# Variants of a minibinder against a DUF1036 domain-containing protein

The target is a DUF1036 domain-containing protein.

Target sequence: MELHFRNRYTSRVWVAIMFYSPDGCRDYGQWGTRGWWAIDPGGEAHVLNTSNRYAAFYAEAANGAVWTGPYGPMYVYQNAFDSCLNIGSTAARAVGTRLVDMNGYSRYYVNLTS

Starting binder sequence: QSNDLYSKLLAESMRASIEMMTAEYFDGEMGIDVKKIRAKLEKKGKNYYVLVKIKGIEETEEIKKFLKKVEKNLYIIYKKFGVKSVKIVLEN

Co-folded model of the target and the binder:
């Protein structure tokens, strides 16, 4: 399964994901975190290949809009990061994430709208 | 106060995520729907004690060993937010 984000919003968006990572985060709870994909309006990013049904994301736009949800929390950093969910630091902030249920799709698209 | 609001949002986030993550840990093995999983967090001071109930799984020794692994993984993720224990029980 492929996870894609499309920016159908009016401003540049940065995306971070929370995903099942049984090998990469084996001793850290088996969930990974990764950011950022910068996506201009009308753009698209392929952010993940997975065999798993669930992932989650956080996104923020240049104009201050955010896409959040009740999952996580996930630590996000100002710069690009590739970490595990149980890891956090004073250089990061905790954000809520939105569920992605990819069941039944070979390619799943999240459309970022208003 | 913003700290109280943050604590409430954190607790709801942990509860929802624990249900989803528990389902995902099983998904490749047993295909458990998240609707069969219920998490409850009991707060005592700054500490949380997590109870997870799962319906529709028969108890075997392999399942018991797998449940202990799931409990450990969830604890590793959430101990920094004050989770002191995670217990998973099976319901008929």
């Amino acid at each position: 399964m492929e996870l894609h984000f499309r920016n159908r919003y009016t401003s540049r968006v940065w995306v971070a994901i929370m995903f099942y990572s049984p090998d990469g985060c084996r001793d850290y709870g088996q969930w990974g975190t990764r950011g950022w994909w910068a996506i201009d309006p009308g753009g698209e990013a392929h952010v993940l290949n997975t065999s798993n049904r669930y992932a989650a994301f956080y996104a923020e736009a240049a104009n201050g809009a955010v896409w959040t949800g009740p999952y996580g929390p996930m630590y996000v950093y100002q710069n690009a990061f590739d970490s595990c969910l149980n890891i956090g630091s004073t250089a990061a902030r905790a954000v809520g994430t939105r569920l992605v249920d990819m069941n039944g799709y070979s390619r799943y698209y999240v459309n970022l709208t208003s | 106060q913003s700290n109280d609001l943050y604590s409430k949002l954190l607790a709801e986030s942990m509860r929802a995520s624990i249900e989803m993550m528990t389902a995902e840990y099983f998904d490749g093995e047993m295909g458990i729907d998240v609707k069969k999983i219920r998490a409850k967090l009991e707060k005592k001071g700054k500490n949380y004690y997590v109870l997870v109930k799962i319906k529709g799984i028969e108890e075997t020794e392999e399942i018991k060993k797998f449940l202990k692994k799931v409990e450990k993984n969830l604890y590793i993720i959430y101990k920094k937010f004050g989770v002191k224990s995670v217990k998973i029980v099976l319901e008929n």

All structures and changes in binding described here are computational predictions, and none has been measured.

Trial 1. The edit Y78F, in helix 2 of the binder, is predicted to be neutral relative to the starting design. Binder Tyr78 makes a hydrogen bond to the backbone of target Gly72. Phenylalanine keeps the aromatic ring but lacks the hydroxyl, and it only grazes that glycine. The hydrogen bond therefore appears to contribute little. The edit is not kept, and the starting design remains the best design so far.

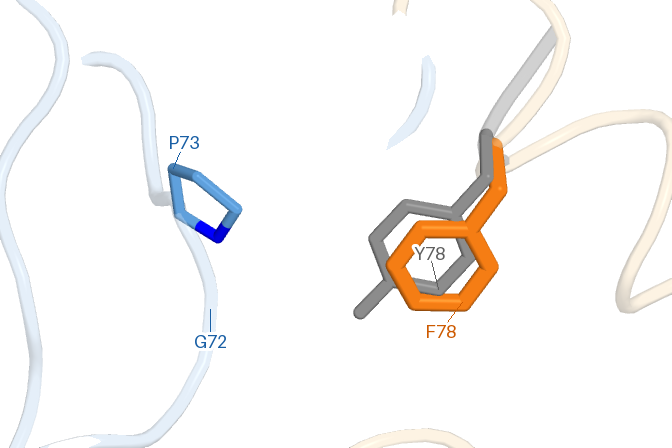
Y78F, with the old side chain in gray, the new one in orange, and target Gly72 and Pro73 in blue. Dashes in these pictures mark polar contacts in a single prediction; only those that persist from model to model count as bonds in the text.

Trial 2. With K80R, in the loop after helix 2, the design is expected to be neither a stronger nor a weaker binder. Binder Lys80 lies against target Tyr75 and Asn86 and hydrogen bonds to the target backbone at Leu85, Asn86 and Ile87. Arginine retains the Tyr75 contact and the bond to Asn86, loses the other backbone bonds, and rests against target Gly88. Either long, positively charged side chain seems to suit this target loop. Lys80 is retained.

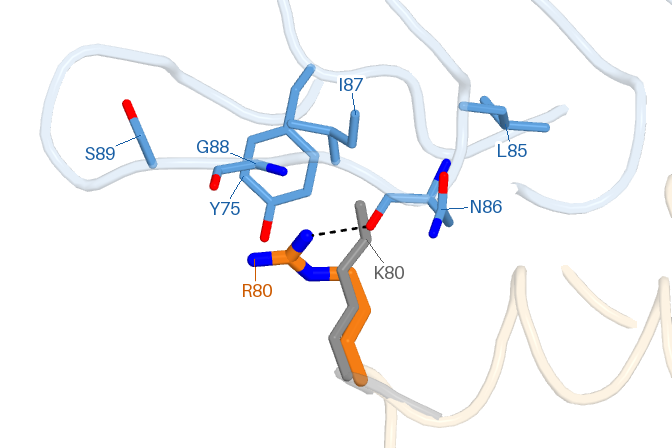
K80R beside target Tyr75 and the stretch from Leu85 to Ser89.

Trial 3. M14Y, in helix 1, is predicted to be deleterious. Binder Met14 makes only marginal contact with target Gly72 and Pro73, and tyrosine merely brushes Pro73. Elsewhere, binder Lys80 loses its packing against target Tyr75 and its hydrogen bond to the backbone of target Leu85. The bulky ring may shift how the binder sits while adding no useful contact of its own. The edit is discarded.

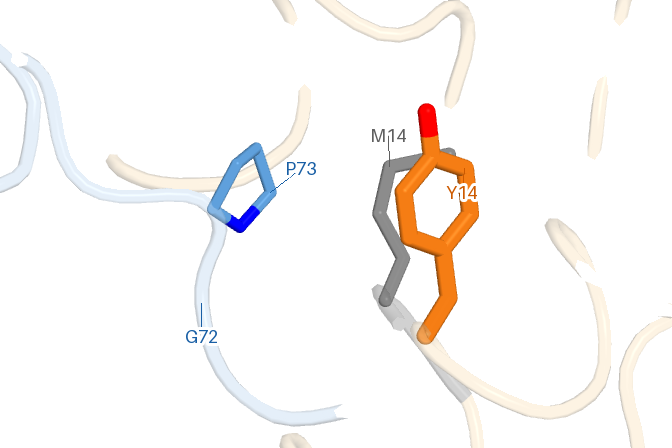
M14Y with target Gly72 and Pro73.

Trial 4. The helix 1 edit S17W is expected to give a much weaker binder. Binder Ser17 hydrogen bonds to the backbone of target Gly72, a close approach that suits a small polar residue. The tryptophan variant cannot be placed reliably on the target, so its contacts are unknown. A likely explanation is that the large indole does not fit the space serine occupies, besides removing the hydroxyl. Ser17 stays.

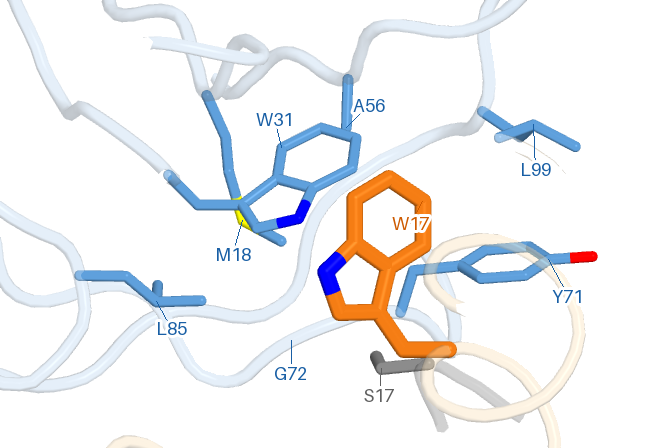
S17W among target residues including Met18, Trp31, Tyr71, Gly72 and Leu99.

Trial 5. Y78T, in helix 2, is predicted to be strongly deleterious. The edit removes the tyrosine that bonds to the backbone of target Gly72, and no dependable model of the complex results. Loss of that bond is unlikely to be the cause, because phenylalanine also gives it up in trial 1 without penalty. The comparison points to the aromatic ring, which may support the binder's own packing in a way that short, β-branched threonine cannot. The edit is rejected.

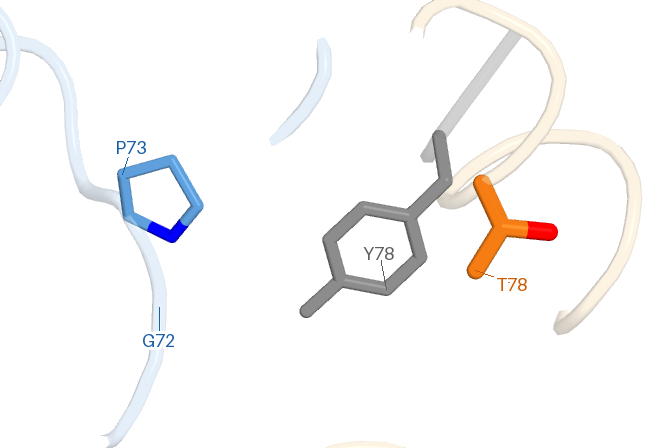
Y78T near target Gly72 and Pro73.

Trial 6. For M21L, in helix 1, the prediction is a much weaker binder. Binder Met21 nestles against target Trp31, on a strand, and target Leu85, in a loop. With leucine, the binder's position on the target becomes uncertain. Since leucine is also hydrophobic and of similar size, the site probably depends on the reach and flexibility of the unbranched methionine side chain. The starting design is still the best design so far.

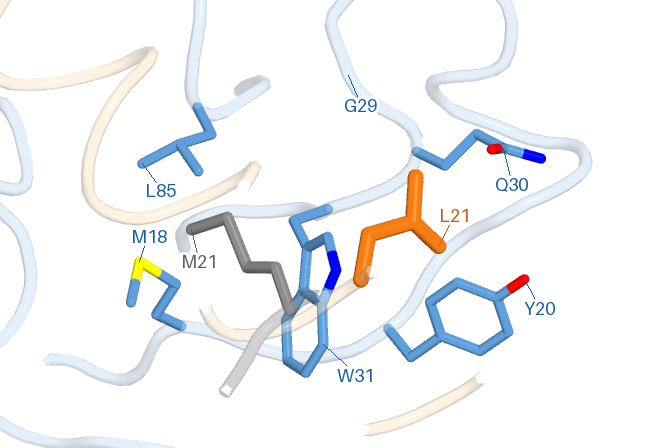
M21L with target Met18, Tyr20, Gly29, Gln30, Trp31 and Leu85.

Trial 7. S13Q, in helix 1, is predicted to be beneficial. Binder Ser13 hydrogen bonds to the backbone of target Pro70 and Gly72, whereas glutamine gives up these bonds and lies along target Gly72 and Pro73. The longer side chain may cover this glycine- and proline-rich loop more fully, and that packing appears to outweigh the lost bonds. The edit is carried forward into a new best design so far.

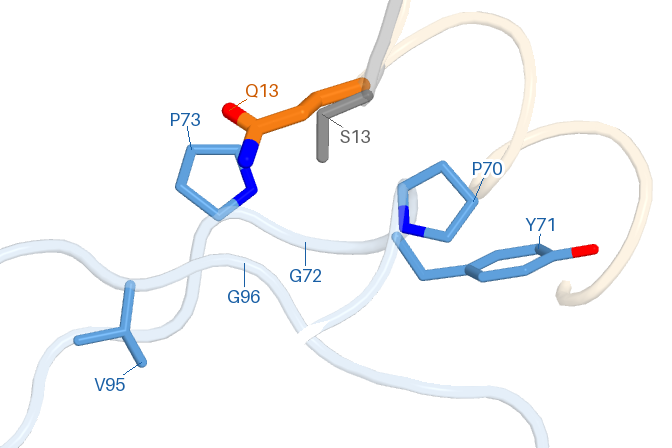
S13Q alongside target Pro70 to Pro73, Val95 and Gly96.

Trial 8. Adding E24G, in helix 1, is expected to make a much stronger binder. Binder Glu24 contacts target Trp31, Asn52 and Tyr54, with hydrogen bonds to Asn52 and to the backbone of target Arg53 and Tyr54. Glycine replaces all of these with a hydrogen bond from its own backbone to Asn52. Meanwhile, binder Met20 gains packing against target Met18 and Leu99, and binder Asp27 against target Asn52. Glycine usually destabilizes a helix, but here removing the side chain may let helix 1 settle more snugly and avoid the cost of partly burying a charge. The best design so far now carries S13Q and E24G.

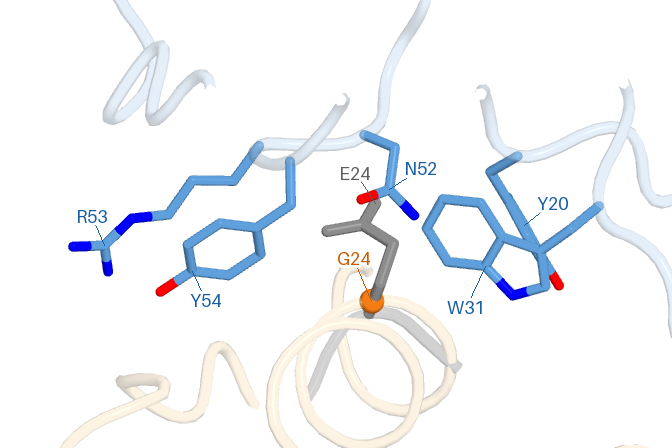
E24G facing target Tyr20, Trp31, Asn52, Arg53 and Tyr54.

Trial 9. M14I, in helix 1, is predicted to be strongly deleterious. Binder Met14 only skims target Gly72, and the isoleucine variant has no reliable placement, so the contacts do not explain the size of the effect. Together with trial 3, the result suggests that flexible methionine fits its surroundings in the binder better than an aromatic or β-branched residue does. Met14 is kept.

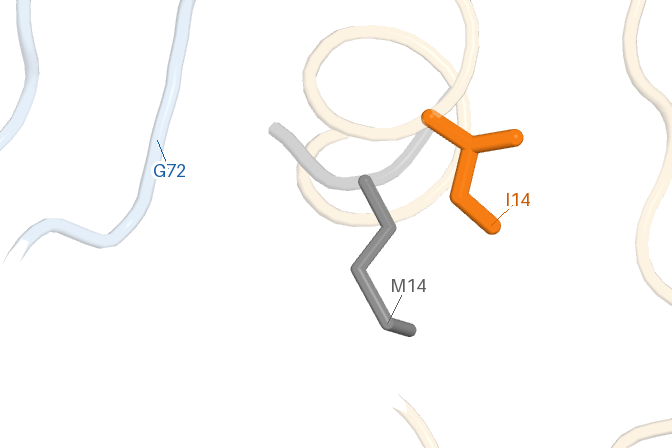
M14I, with the variant laid onto the earlier design's pose, next to target Gly72.

Trial 10. The charge reversal D27R, in helix 1, is predicted to be neutral. Binder Asp27 sits against target Asn52 and Arg53 and bonds to the Arg53 backbone. Arginine keeps the packing and instead bonds to target Asn103, but it brings a positive charge close to that of Arg53. Other contacts shift in both directions: binder Gln13, Ile76 and Tyr78 gain interactions, while binder Met20 loses contact with target Met18 and Tyr54, and the backbone of binder Val34 loses a bond to Tyr54. These gains and losses may cancel. Asp27 is retained.

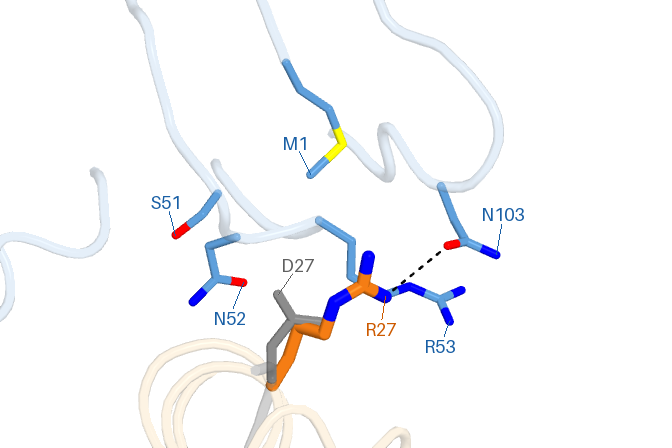
D27R with target Met1, Ser51, Asn52, Arg53 and Asn103.

Trial 11. With A16N, in helix 1, the design is expected to be a stronger binder. Binder Ala16 touches target Tyr71, and asparagine preserves this contact while adding a hydrogen bond to the backbone of target Pro70. Binder Asp27 loses its packing against target Asn52, and binder Val34 loses both its packing and its backbone bond to target Tyr54. A short amide is well suited to pairing with exposed loop backbone, and the new bond plausibly more than repays these losses. A16N joins S13Q and E24G in the best design so far.

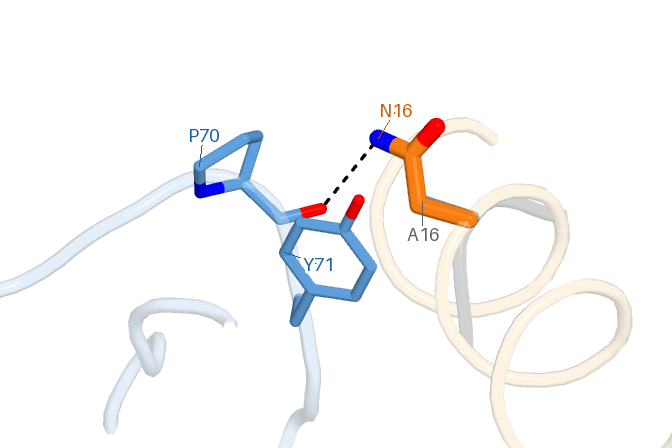
A16N beside target Pro70 and Tyr71.

Trial 12. I77N, in helix 2, leaves predicted binding about the same. Binder Ile77 fits against target Gly29, Trp31 and Leu85, and its backbone bonds to target Asn86. Asparagine keeps the Gly29 and Leu85 contacts and bonds to the Gly29 backbone, but loses the other interactions. Among several nearby shifts, binder Met21 takes over from Met20 in contacting target Met18. The new polar interaction may compensate for the reduced hydrophobic contact. The edit is not carried forward.

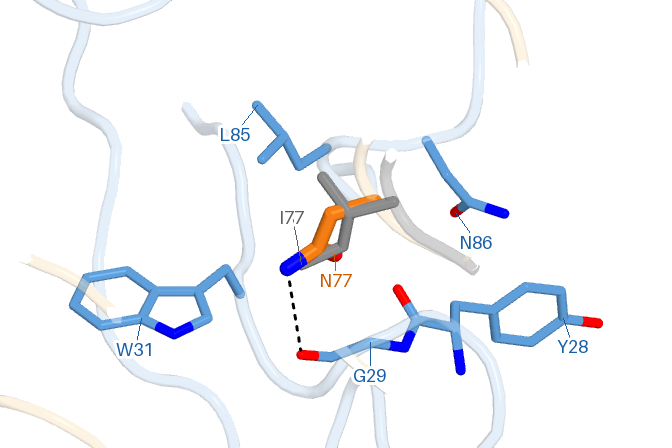
I77N among target Tyr28, Gly29, Trp31, Leu85 and Asn86.

Trial 13. The edit D33S, in the loop after helix 1, is predicted to be neutral. Binder Asp33 forms a salt bridge with target Arg53, which serine scarcely reaches. The ion pair thus seems dispensable, perhaps because the attraction between the charges is offset by their lost interactions with water. The best design so far keeps Asp33.

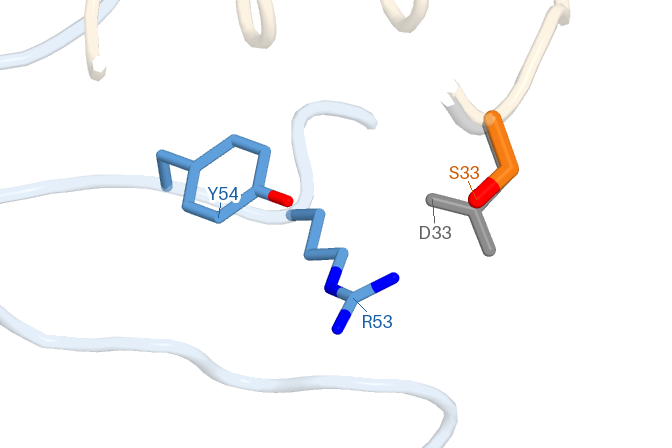
D33S near target Arg53 and Tyr54.

Trial 14. N73M, in helix 2, is expected to give a binder of similar strength. Binder Asn73 rests on target Gly29 and hydrogen bonds to target Gln30. Methionine loses the bond but makes close contact with both residues. This part of the target loop apparently accepts either a polar or a nonpolar partner. Asn73 remains in place.

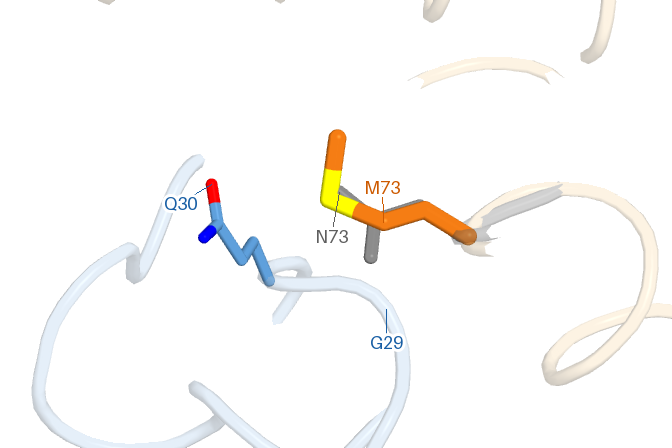
N73M with target Gly29 and Gln30.

Trial 15. Q13S, which restores the starting residue at this helix 1 position, is predicted to be deleterious. In the best design so far, binder Gln13 leans on target Tyr71 and Pro73. Serine makes only faint contact with target Pro70 to Pro73 and does not recover the hydrogen bonds it has in the starting design. Binder Val34 regains its interactions with target Tyr54, apparently without making up the difference. The result agrees with trial 7 in favoring the longer side chain, and Gln13 is kept.

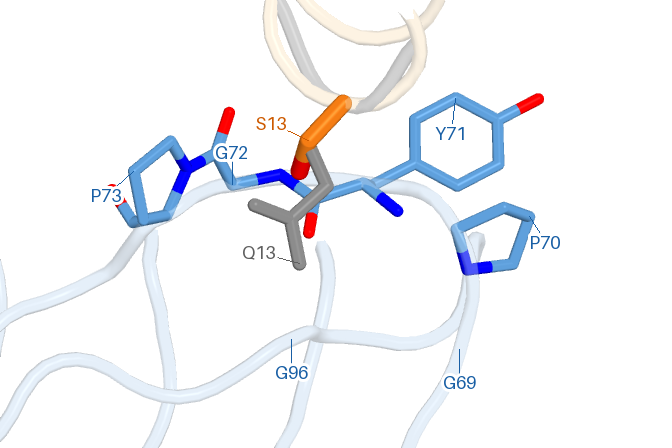
Q13S alongside target Gly69 to Pro73 and Gly96.

Trial 16. The helix 1 edit M21S is expected to produce a much weaker binder. It removes the methionine that contacts target Trp31 and Leu85, and the resulting complex cannot be modelled with confidence. Serine is probably too small and polar to cover these residues. As leucine is also strongly disfavored in trial 6, the site seems to need methionine's shape as well as its hydrophobicity. The edit is dropped.

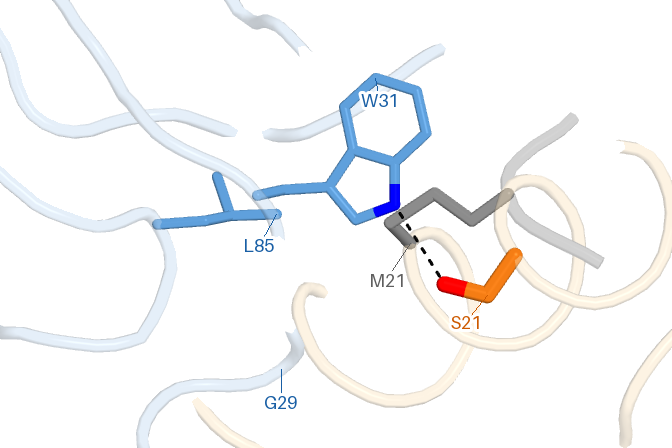
M21S facing target Gly29, Trp31 and Leu85.

Trial 17. Y78F, in helix 2, now made alongside S13Q, A16N and E24G, is again predicted to be neutral. Here binder Tyr78 has only glancing contact with target Gly72 and Asn86, and phenylalanine with Gly72 alone. This supports the inference from trials 1 and 5 that the ring matters more than the hydroxyl. Tyr78 is retained.

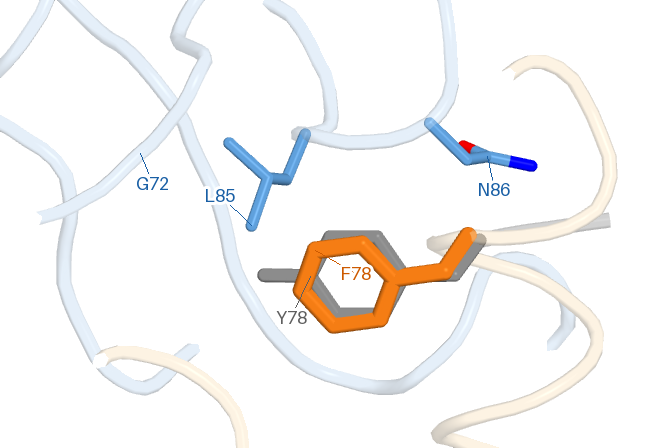
Y78F with target Gly72, Leu85 and Asn86.

The best design overall is that of trial 11, which carries S13Q, A16N and E24G. It is expected to be a much stronger binder than the starting design, and its interface is modelled with confidence.

Final binder sequence: QSNDLYSKLLAEQMRNSIEMMTAGYFDGEMGIDVKKIRAKLEKKGKNYYVLVKIKGIEETEEIKKFLKKVEKNLYIIYKKFGVKSVKIVLEN

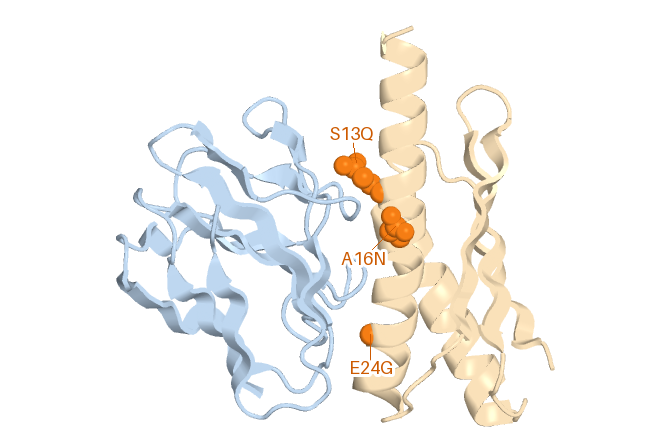
The final complex, with the target in pale blue, the binder in pale orange, and the side chains that differ from the start as orange spheres.

The predictions favor a binder whose helix 1 lies close against the target's hydrophobic strand residues. Binder Met21 covers target Trp31 and Leu85, and neither leucine nor serine substitutes for it. Binder Met20 and Tyr25 also meet this surface, although no edit tests them. At binder position 24, glycine in place of glutamate gives the largest predicted gain. Along the target loop from Pro70 to Pro73, the preferred binder residues are a glutamine long enough to pack at position 13, an asparagine that bonds to the backbone at 16, and a small serine that does likewise at 17.

Around this core the predictions are more permissive. Binder position 80 accepts lysine or arginine against target Tyr75 and Asn86, and the edits tried at binder positions 27, 33, 73 and 77 make little difference. The predictions argue against a bulky residue at binder position 17, against replacing Met21, and against exchanging Met14 for tyrosine or isoleucine or losing the aromatic ring at 78, even though those last two positions hardly contact the target.